# Designing a minibinder against a bacterial ABC transporter substrate-binding protein

The target was a bacterial ABC transporter substrate-binding protein.

Target sequence: MLAGRGSGEAAPSGPVVREETKSLDQLHREAKAEGGTLVVYAGGDTATQQDGNKAAFEKTFPGITVKMVVDYSKFHDARLDTQLATGTLVPDVVQLQTLQDFPRWKAEGALLPYKPAGFSRIHPAFKDSDGAWTGIFVDAFSIIHNTGQTGSAPPTTAADLLDPRWKGRIVSTFPNDDDAVLFLYKLIVDRYGWDWLARFVAQDVAWVRGTQEPADRVEAGTAAVALGTDGALVPGAGTNTRFVVPATDPFMAWAQRAAILKGAKHPAAAKLYLNWWLSEQTQSDFYMWPVRTDVAPPQGYRPIWEYRNANFAGFERFMGDRRLVEAFRQQLTLYVGEVHGAPSPGWLGLHPGR

Starting binder: EEIVLRFTYDDFIDYLRDLIRYFENSEDEDAEDYVYQLRRMLRDLLEGDEDDRRRLIEYVGEPFYFRDEEDGGEERELTISIDGDRVVAVIRPV

Co-folded model of the target and the binder:
């Protein structure tokens, strides 16, 4: 048997975790009775990146206050590991891009197994079957573009980005500063070779830190195109940005993983929060893809697992192979150069949420 | 006011690159020496065998000083040490 580990591995002994049967109203009352506070460590690259989700949750559940702390997932990992080792746990929930850490935290007994309502409907690739962690939304990186500048002929493949039309008009996150962006570049280099990257760099790409800045530049029209950024599948009224789902060219996706910490001070609020994320309404309202198989994506899109070129299983493997990640990052750095520019939130891990 | 970050060895590689980048752009008079030391650690983590890597990245008590521009330019001390299968970075006020 060459299937993944878990077969034959001794699992922690514990009670059978059953899918949540309480209503959101019951969970809300329990969270309020607990004191009405929730602390979330969220992966991201600007302090305000989760403000919309925080506001939506708090509006839905009056009496609950969410302290949403945004930092790069890698710094939250290090911070969390310190807190676990020293018995000084702060967050109730973590929600992170660093997929490889969740099986490790599960094995260390750091996570509270919990199956929110709808857990059985989550795609198998996006959850831990024991409920130690779960995907809460699918994010994806590809090409985005400003429709006013691309008109009827936007780029839809990595090869299209080599067209002289785009010289000086492309922005991208430094891939050597974000492992999800790095993975997209690896997919492209695997398909087109390192020559593609050399020619892409020769397009005078504007390299920046964080993925919010490329999205902002494309929306404003100060860049025509970005590579390695997400975007709403159904663009808001008056927006200029469109996200490209390539027909056959590679793009990448992943399910952001969330877990309740075993030592959480506010487990009832944490359970409410995961049930909110996995509710049909929240899954339907998310700007990209749901993790639930019984929630349809916006009209005109297929479920993410129906795109052979979405590569979400490949990203999970990539994140689990840290030496491969570093080897590719080193090689890519020879072309793109060293990362520079102002830090995103959490300068060297010192100031989370700034 | 002490900040502690705890990494697996693999995750510490990325943090080392952040530190190297910081000091390469620093005007601190010791920055060039710090970059040399940090690059040596990175090389040992990436290219050495397990015994060499463990021995060479154990830098207990060797401080790196920098100013925290996000906190009014307060001087900070960074030390890196090994705790079993983890690397620990401690940042404290001077």
């Amino acid at each position: 048997m060459l299937a993944g580990r878990g077969s034959g591995e001794a699992a922690p002994s514990g009670p059978v975790v059953r899918e949540e049967t309480k209503s959101l109203d019951q969970l809300h009352r329990e969270a309020k009775a607990e004191g009405g506070t929730l602390v979330v460590y969220a992966g991201g690259d600007t302090a305000t990146q989760q403000d919309g989700n925080k506001a939506a949750f708090e509006k839905t559940f009056p009496g609950i206050t969410v302290k949403m702390v945004v930092d790069y997932s890698k710094f939250h990992d290090a911070r969390l590991d310190t807190q676990l080792a020293t018995g000084t746990l702060v967050p109730d929930v973590v929600q992170l891009q660093t997929l490889q850490d969740f099986p490790r935290w599960k094995a260390e007994g750091a996570l509270l197994p919990y199956k929110p309502a709808g857990f059985s409907r989550i795609h198998p690739a996006f959850k831990d079957s024991d409920g130690a962690w779960t995907g809460i939304f699918v994010d994806a990186f590809s090409i985005i573009h400003n429709t006013g500048q691309t008109g009827s002929a936007p780029p839809t493949t990595a090869a299209d980005l080599l067209d002289p039309r785009w010289k000086g008009r492309i922005v991208s996150t430094f891939p050597n500063d974000d492992d999800a962006v790095l993975f997209l570049y690896k997919l492209i280099v695997d398909r087109y070779g390192w020559d593609w990257l050399a020619r892409f760099v020769a397009q005078d790409v504007a390299w920046v830190r964080g993925t919010q800045e490329p999205a902002d530049r494309v929306e404003a029209g100060t860049a025509a195109v970005a590579l390695g950024t997400d975007g709403a599948l159904v663009p808001g009224a008056g927006t200029n940005t469109r996200f490209v789902v390539p027909a056959t060219d590679p793009f990448m996706a992943w399910a952001q993983r969330a877990a309740i910490l075993k030592g959480a001070k506010h487990p009832a609020a944490a359970k409410l929060y995961l049930n909110w994320w996995l509710s049909e309404q929240t899954q339907s309202d998310f700007y990209m893809w749901p993790v639930r198989t019984d929630v349809a994506p916006p009209q005109g899109y297929r479920p993410i697992w129906e795109y052979r070129n979405a590569n979400f299983a490949g990203f999970e493997r990539f994140m689990g192979d840290r030496r491969l990640v570093e080897a590719f990052r080193q090689q890519l750095t020879l072309y793109v150069g060293e990362v520079h520019g102002a830090p995103s939130p959490g300068w060297l891990g010192l100031h989370p949420g700034r | 006011e002490e900040i502690v970050l705890r990494f697996t060895y693999d995750d510490f590689i990325d943090y080392l690159r952040d530190l190297i980048r910081y000091f390469e752009n620093s005007e601190d008079e010791d920055a060039e020496d710090y970059v040399y030391q940090l690059r040596r650690m990175l090389r040992d983590l990436l290219e050495g065998d397990e015994d060499d890597r463990r021995r060479l990245i154990e830098y207990v008590g060797e401080p790196f000083y920098f100013r925290d521009e996000e906190d009014g330019g307060e001087e900070r001390e960074l030390t890196i040490s090994i705790d079993g299968d983890r690397v620990v970075a401690v940042i404290r006020p001077v």

Every structure here, and every gain or loss in binding, was computed rather than measured.

## Helix 1 and its surroundings

When introduced into the starting binder, R17H/F66W/E70D was predicted to improve binding. In helix 1, Arg17 had formed a salt bridge with target Glu326, but close to the like-charged target Arg329. His17 hydrogen-bonded to that glutamate and packed against it, plausibly avoiding the repulsion. Trp66, in strand 2, gave up Phe66's contact with target Trp347 and only grazed Leu350. In the following loop, Asp70 kept target Trp347 but let go of His351 and Arg354. No single mutation could be credited, and all three were carried forward as the incumbent, our best design so far.

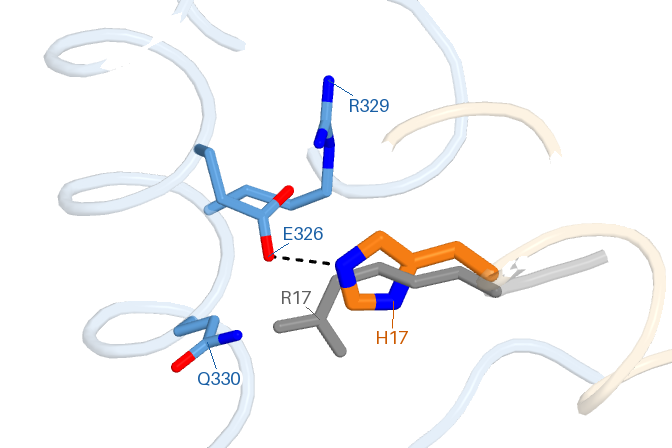
R17H beside target Glu326, Arg329 and Gln330, with the old side chain in gray, the new one in orange and target residues in blue. Only one of the repeated predictions is pictured each time, with dashes for its possible hydrogen bonds; the text goes by what most predictions agree on, which may be fewer bonds.

Under our next step, R6Y/L56D/D71R, predicted binding was severely impaired, and the binder found no reliable placement. In strand 1, Arg6 had lain against target Asp81, Thr82 and Ala85, with backbone hydrogen bonds to Ala78 and Thr82. Loop residue Asp71 had paired with target Arg354, so an arginine there could have turned attraction into repulsion. Leu56 had no lasting target contact, though a charge in its place might have unsettled helix 3.

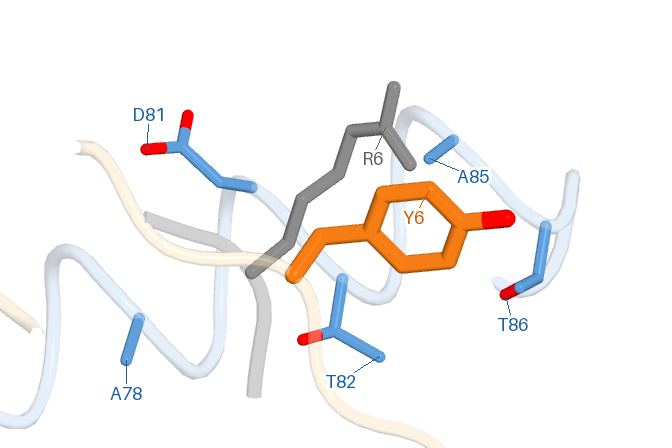
R6Y with target Ala78, Asp81, Thr82, Ala85 and Thr86.

Relative to the incumbent, D14E/H17R/D70E was expected to bind far worse. Two of these mutations restored starting residues: Arg17 again sat near target Arg329, while Glu70 still touched target Trp347. The new one, Glu14 in helix 1, kept Asp14's salt bridge to target Arg329 but exchanged Arg322 for Lys74. Binder Asp10 also lost its bridge to target Arg323. Perhaps the longer acid fitted this cluster of charges less well.

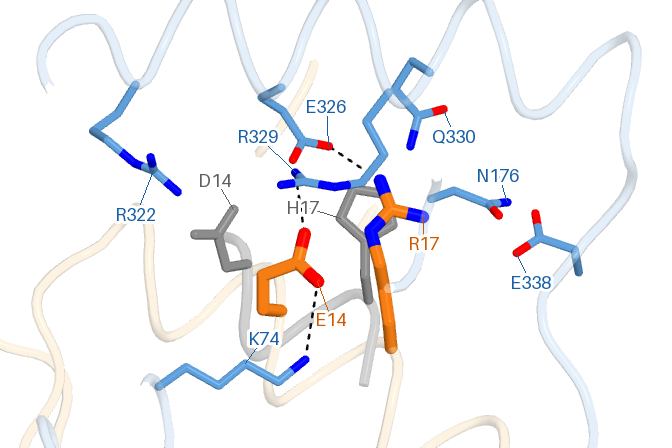
D14E and H17R among target residues including Lys74, Arg322, Glu326 and Arg329.

After D14Q/L42M, the binder was predicted to bind much more loosely, and its position on the target became uncertain. Glutamine lacked the charge with which Asp14 had held target Arg322 and Arg329. Leu42, in helix 2, had only brushed target Glu326, so I would suspect the missing charge first.

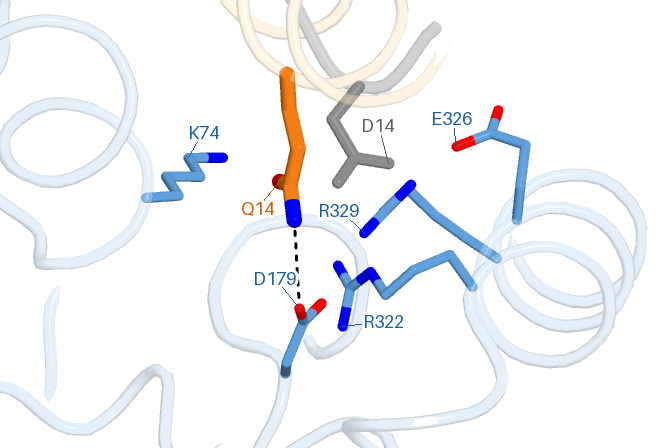
D14Q with target Lys74, Asp179, Arg322, Glu326 and Arg329.

The R21Y/E24I/L42F mutations compromised predicted affinity. In helix 1, Tyr21 kept Arg21's contact with target Val339 but lost its salt bridge to Asp177 and its hydrogen bond to the Asn176 backbone. Ile24 removed a like-charge pairing with target Glu338, and Phe42 reached target Gln330. The new packing and reduced repulsion apparently did not repay the lost polar bonds.

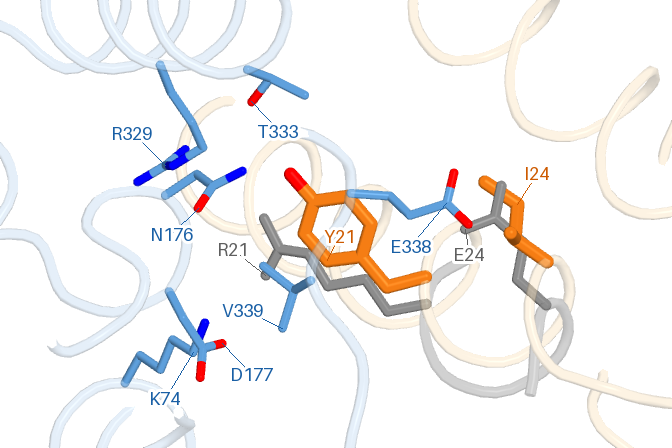
R21Y and E24I near target residues including Asn176, Asp177, Glu338 and Val339.

## Helix 2 and the loop after strand 2

Introduced into the incumbent, L46F/D71E was predicted to improve binding. In helix 2, Leu46 had touched only target Glu326. Phe46 spread across target Arg323, Glu326, Ala327 and Gln330, and its backbone hydrogen-bonded to Arg323. Notice that even charged side chains offered carbon stems for a ring to rest on. Glu71 kept the salt bridge to target Arg354 and added a hydrogen bond to His351, although binder Asp68 lost its own bond to that histidine. Binder Asp14 also picked up target Lys74. Either mutation could have supplied the gain, and both joined the incumbent.

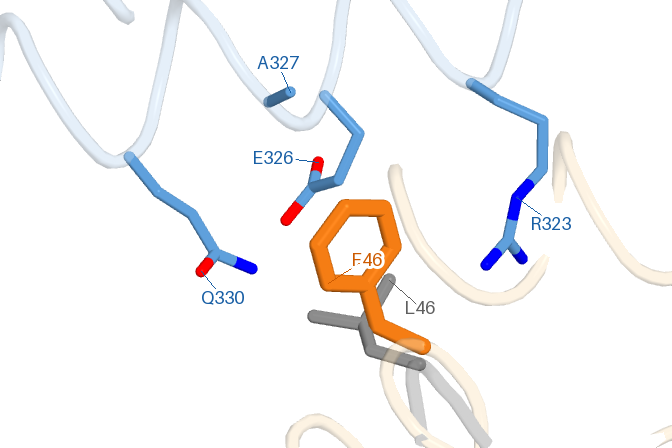
L46F against target Arg323, Glu326, Ala327 and Gln330.

Modelled binding under R39Y/E71N was badly impaired, with no dependable arrangement of the complex. Each mutation removed a charge that had made a salt bridge: Arg39, in helix 2, with target Glu338, and Glu71 with target Arg354. Neutral tyrosine and asparagine presumably could not replace those attractions.

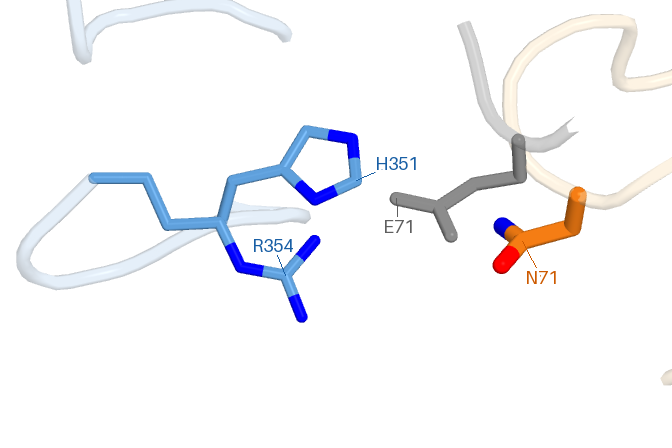
E71N, laid onto the earlier design's pose, with target His351 and Arg354.

Compared with the incumbent, D14L/D70Q was computed to bind much worse. Gln70 kept Asp70's hydrogen bond to target Trp347 and added packing against it. Leu14, however, merely leaned on target Lys74, where aspartate had made salt bridges with Lys74, Arg322 and Arg329. Putting a hydrocarbon among those positive charges seemed the likelier cause.

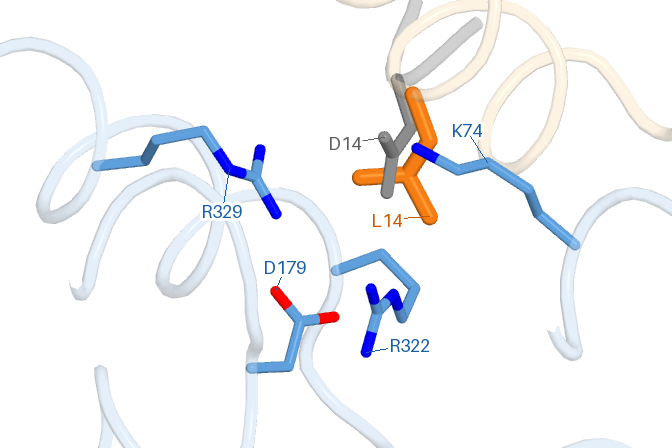
D14L with target Lys74, Asp179, Arg322 and Arg329.

After D70A/E71I, the binder was expected to hold on far more loosely. Ala70 lost the hydrogen bond to target Trp347, though it packed against Trp347 and His351 and bonded to Arg354 through its backbone. Ile71 scarcely reached target His351 and Arg354, giving up both the hydrogen bond and the salt bridge. Farther away, binder Tyr22 slipped off target Trp347. This loop appeared to benefit from polar side chains.

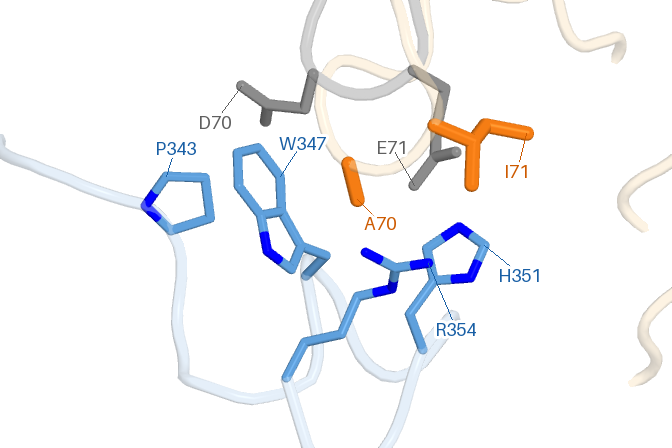
D70A and E71I with target Pro343, Trp347, His351 and Arg354.

## Strand 1 and the packing surfaces

The I3L/F7S/Y15K mutations sharply compromised expected affinity and left no convincing bound pose. In strand 1, Ile3 had rested on target Leu350 and Phe7 on target Ala78. In helix 1, Tyr15 had packed against target Phe75 and Leu348 while hydrogen-bonding to the Leu348 backbone. Swapping the rings for a small serine and a charged lysine probably stripped away nonpolar packing, and may have put a positive charge near target Lys74.

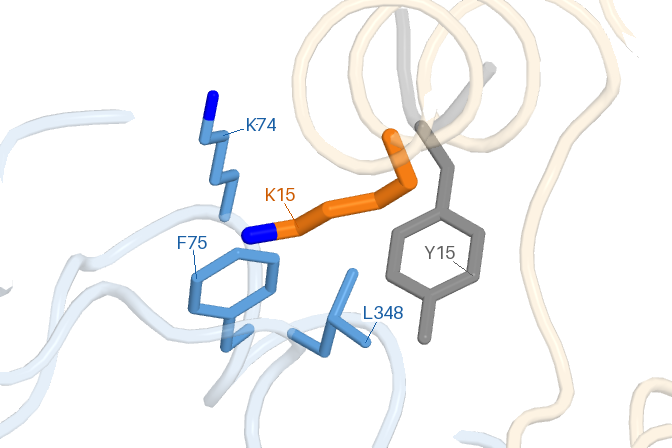
Y15K, laid onto the earlier design's pose, with target Lys74, Phe75 and Leu348.

When introduced into the incumbent, L5E/L19F was predicted to impair binding greatly, and the binder could not be placed with confidence. Leu5, in strand 1, had packed against target Ala78 and Arg79. A nearby arginine might seem to invite glutamate, but this site may have needed a nonpolar surface instead. Phe19 also added bulk in helix 1, where leucine had met target Leu348.

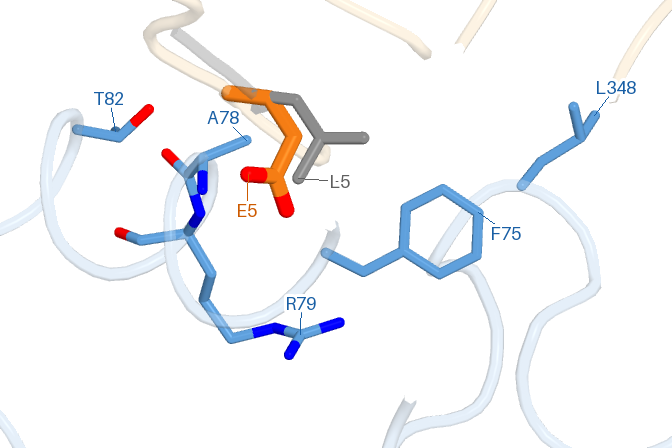
L5E, laid onto the earlier design's pose, with target Phe75, Ala78, Arg79, Thr82 and Leu348.

Computed binding under I3M/F46W was heavily impaired, and no well-defined complex emerged. Both mutations kept a hydrophobic side chain but changed its shape. Tryptophan may have been too large for Phe46's seat between target Arg323 and Gln330, or flexible methionine may have met target Leu350 less well than branched Ile3.

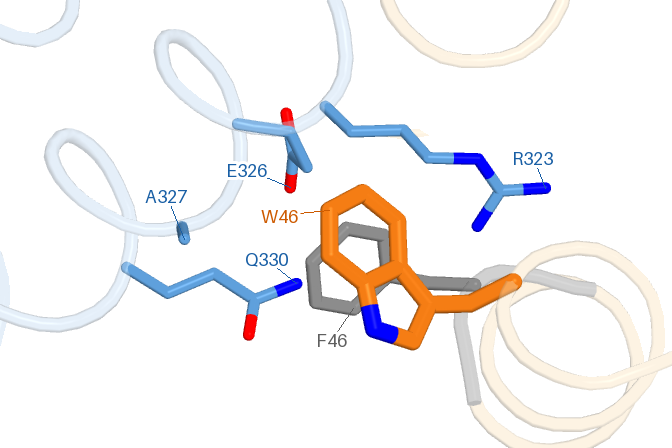
F46W with target Arg323, Glu326, Ala327 and Gln330.

Relative to the incumbent, F46R/E69R was predicted to bind far worse. Arg46 made a salt bridge with target Glu326 and a hydrogen bond to Gln330, yet abandoned Arg323 and Ala327. Binder Asp14 also lost target Lys74. Loop position 69 made no stable target contact with either side chain, although reversing its charge could still have mattered. My reading was that the new polar bonds were worth less than the ring's broad coverage.

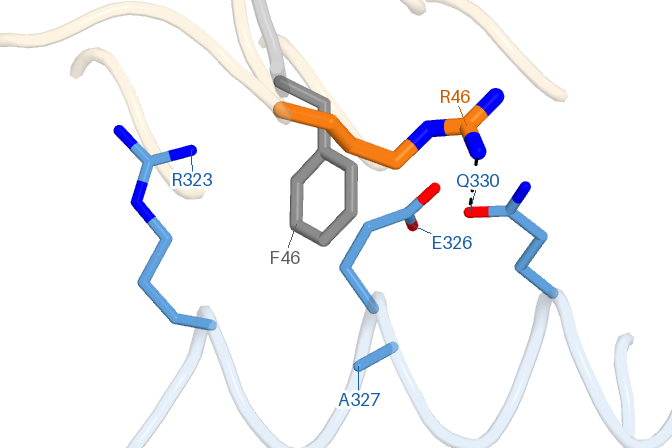
F46R with target Arg323, Glu326, Ala327 and Gln330.

## Contacts around the target's Trp347 loop

After L19W/N25V, the binder was predicted to bind more loosely. Trp19 packed against target Leu348, as leucine had, so its extra size brought no new partner. Val25, farther along helix 1, lost Asn25's contact with target Trp347. Binder Ile91 also came away from target Leu348, and binder Asp14 from target Lys74, suggesting that the fit had shifted.

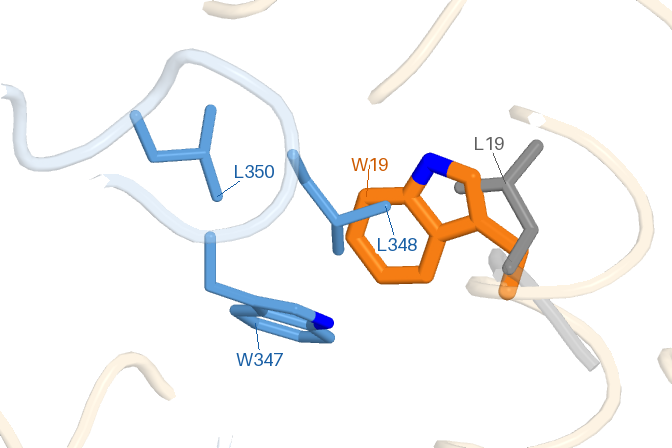
L19W with target Trp347, Leu348 and Leu350.

The F7W/D18V/D70Y mutations greatly compromised predicted affinity, leaving the binding geometry unresolved. In helix 1, Asp18 had formed a salt bridge with target Lys74 and touched Phe75, and valine could not supply that charge. Trp7 added bulk where the binder had met target Ala78, while Tyr70 replaced the small acid bonded to target Trp347. Any of the three could have been responsible.

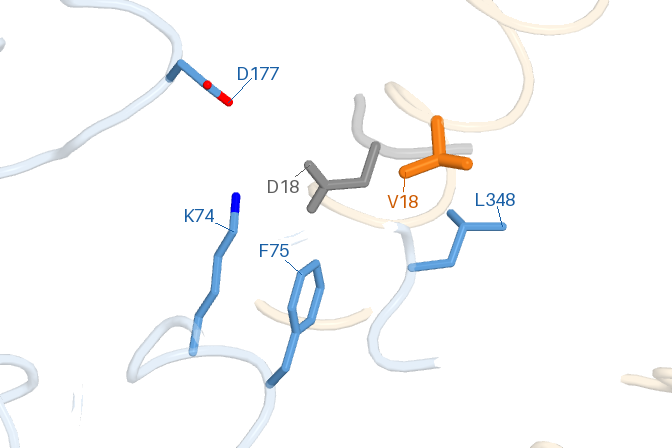
D18V, laid onto the earlier design's pose, with target Lys74, Phe75, Asp177 and Leu348.

Introduced into the incumbent, L5M/N25I/E71Q was predicted to impair binding severely. Met5 left target Ala78 and Arg79 for Gly349, and neighboring binder Arg6 lost its backbone hydrogen bond to target Ala78. Ile25, like valine before it, did not hold target Trp347. Gln71 kept the hydrogen bond to target His351 but lost the salt bridge to Arg354. These modest changes in chemistry seemed to loosen the strand, the helix and the loop together.

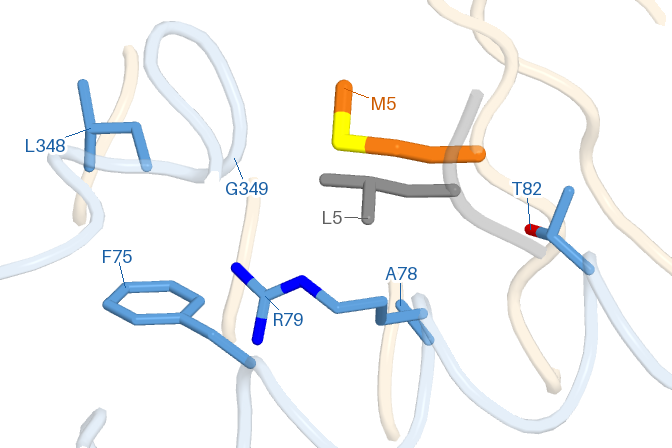
L5M with target Phe75, Ala78, Arg79, Thr82, Leu348 and Gly349.

## The interface as a whole

The best design carried R17H/L46F/F66W/E70D/D71E. It was predicted to bind better than the starting binder, with a confidently modelled interface.

Final binder: EEIVLRFTYDDFIDYLHDLIRYFENSEDEDAEDYVYQLRRMLRDLFEGDEDDRRRLIEYVGEPFYWRDEDEGGEERELTISIDGDRVVAVIRPV

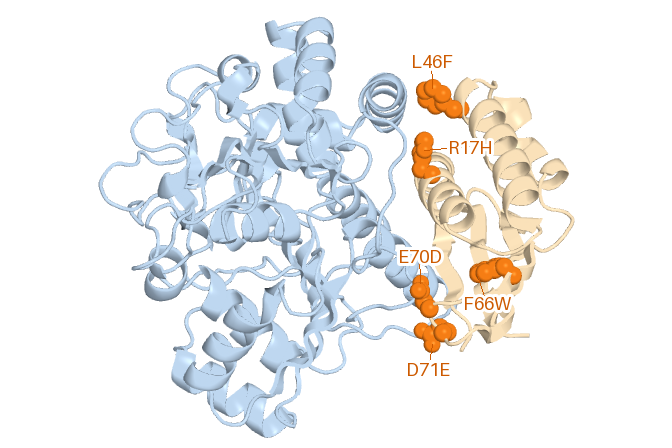
The whole final complex, with the target in pale blue, the binder in pale orange and the side chains that differ from the start as orange spheres.

So what did this target want? Because mutations always came in groups, the preference at each position remained an inference.

The predictions favored well-placed charges: Asp14 among target Lys74, Arg322 and Arg329, Asp18 beside target Lys74, Arg21 at target Asp177, and Arg39 at target Glu338. They favored histidine over arginine at binder position 17, where target Glu326 and Arg329 lay close together. In the loop, they favored Asp70 against target Trp347 and an acid at position 71, with glutamate engaging both target His351 and Arg354.

They also favored closely fitted packing. Binder Ile3, Leu5 and Phe7 lined target Leu350, Arg79 and Ala78, beside the backbone hydrogen bonds of binder Arg6. Binder Tyr15, Leu19, Tyr22 and Asn25 covered target Phe75, Trp347 and Leu348, and Phe46 lay along the target helix from Arg323 to Gln330.

The predictions argued against lengthening or neutralizing binder Asp14, removing the acid at position 71, and putting charges at positions 5, 15 or 46. Nor did they favor extra bulk for its own sake: designs with larger rings at binder positions 7 and 19, or tryptophan at 46, were all expected to bind less well.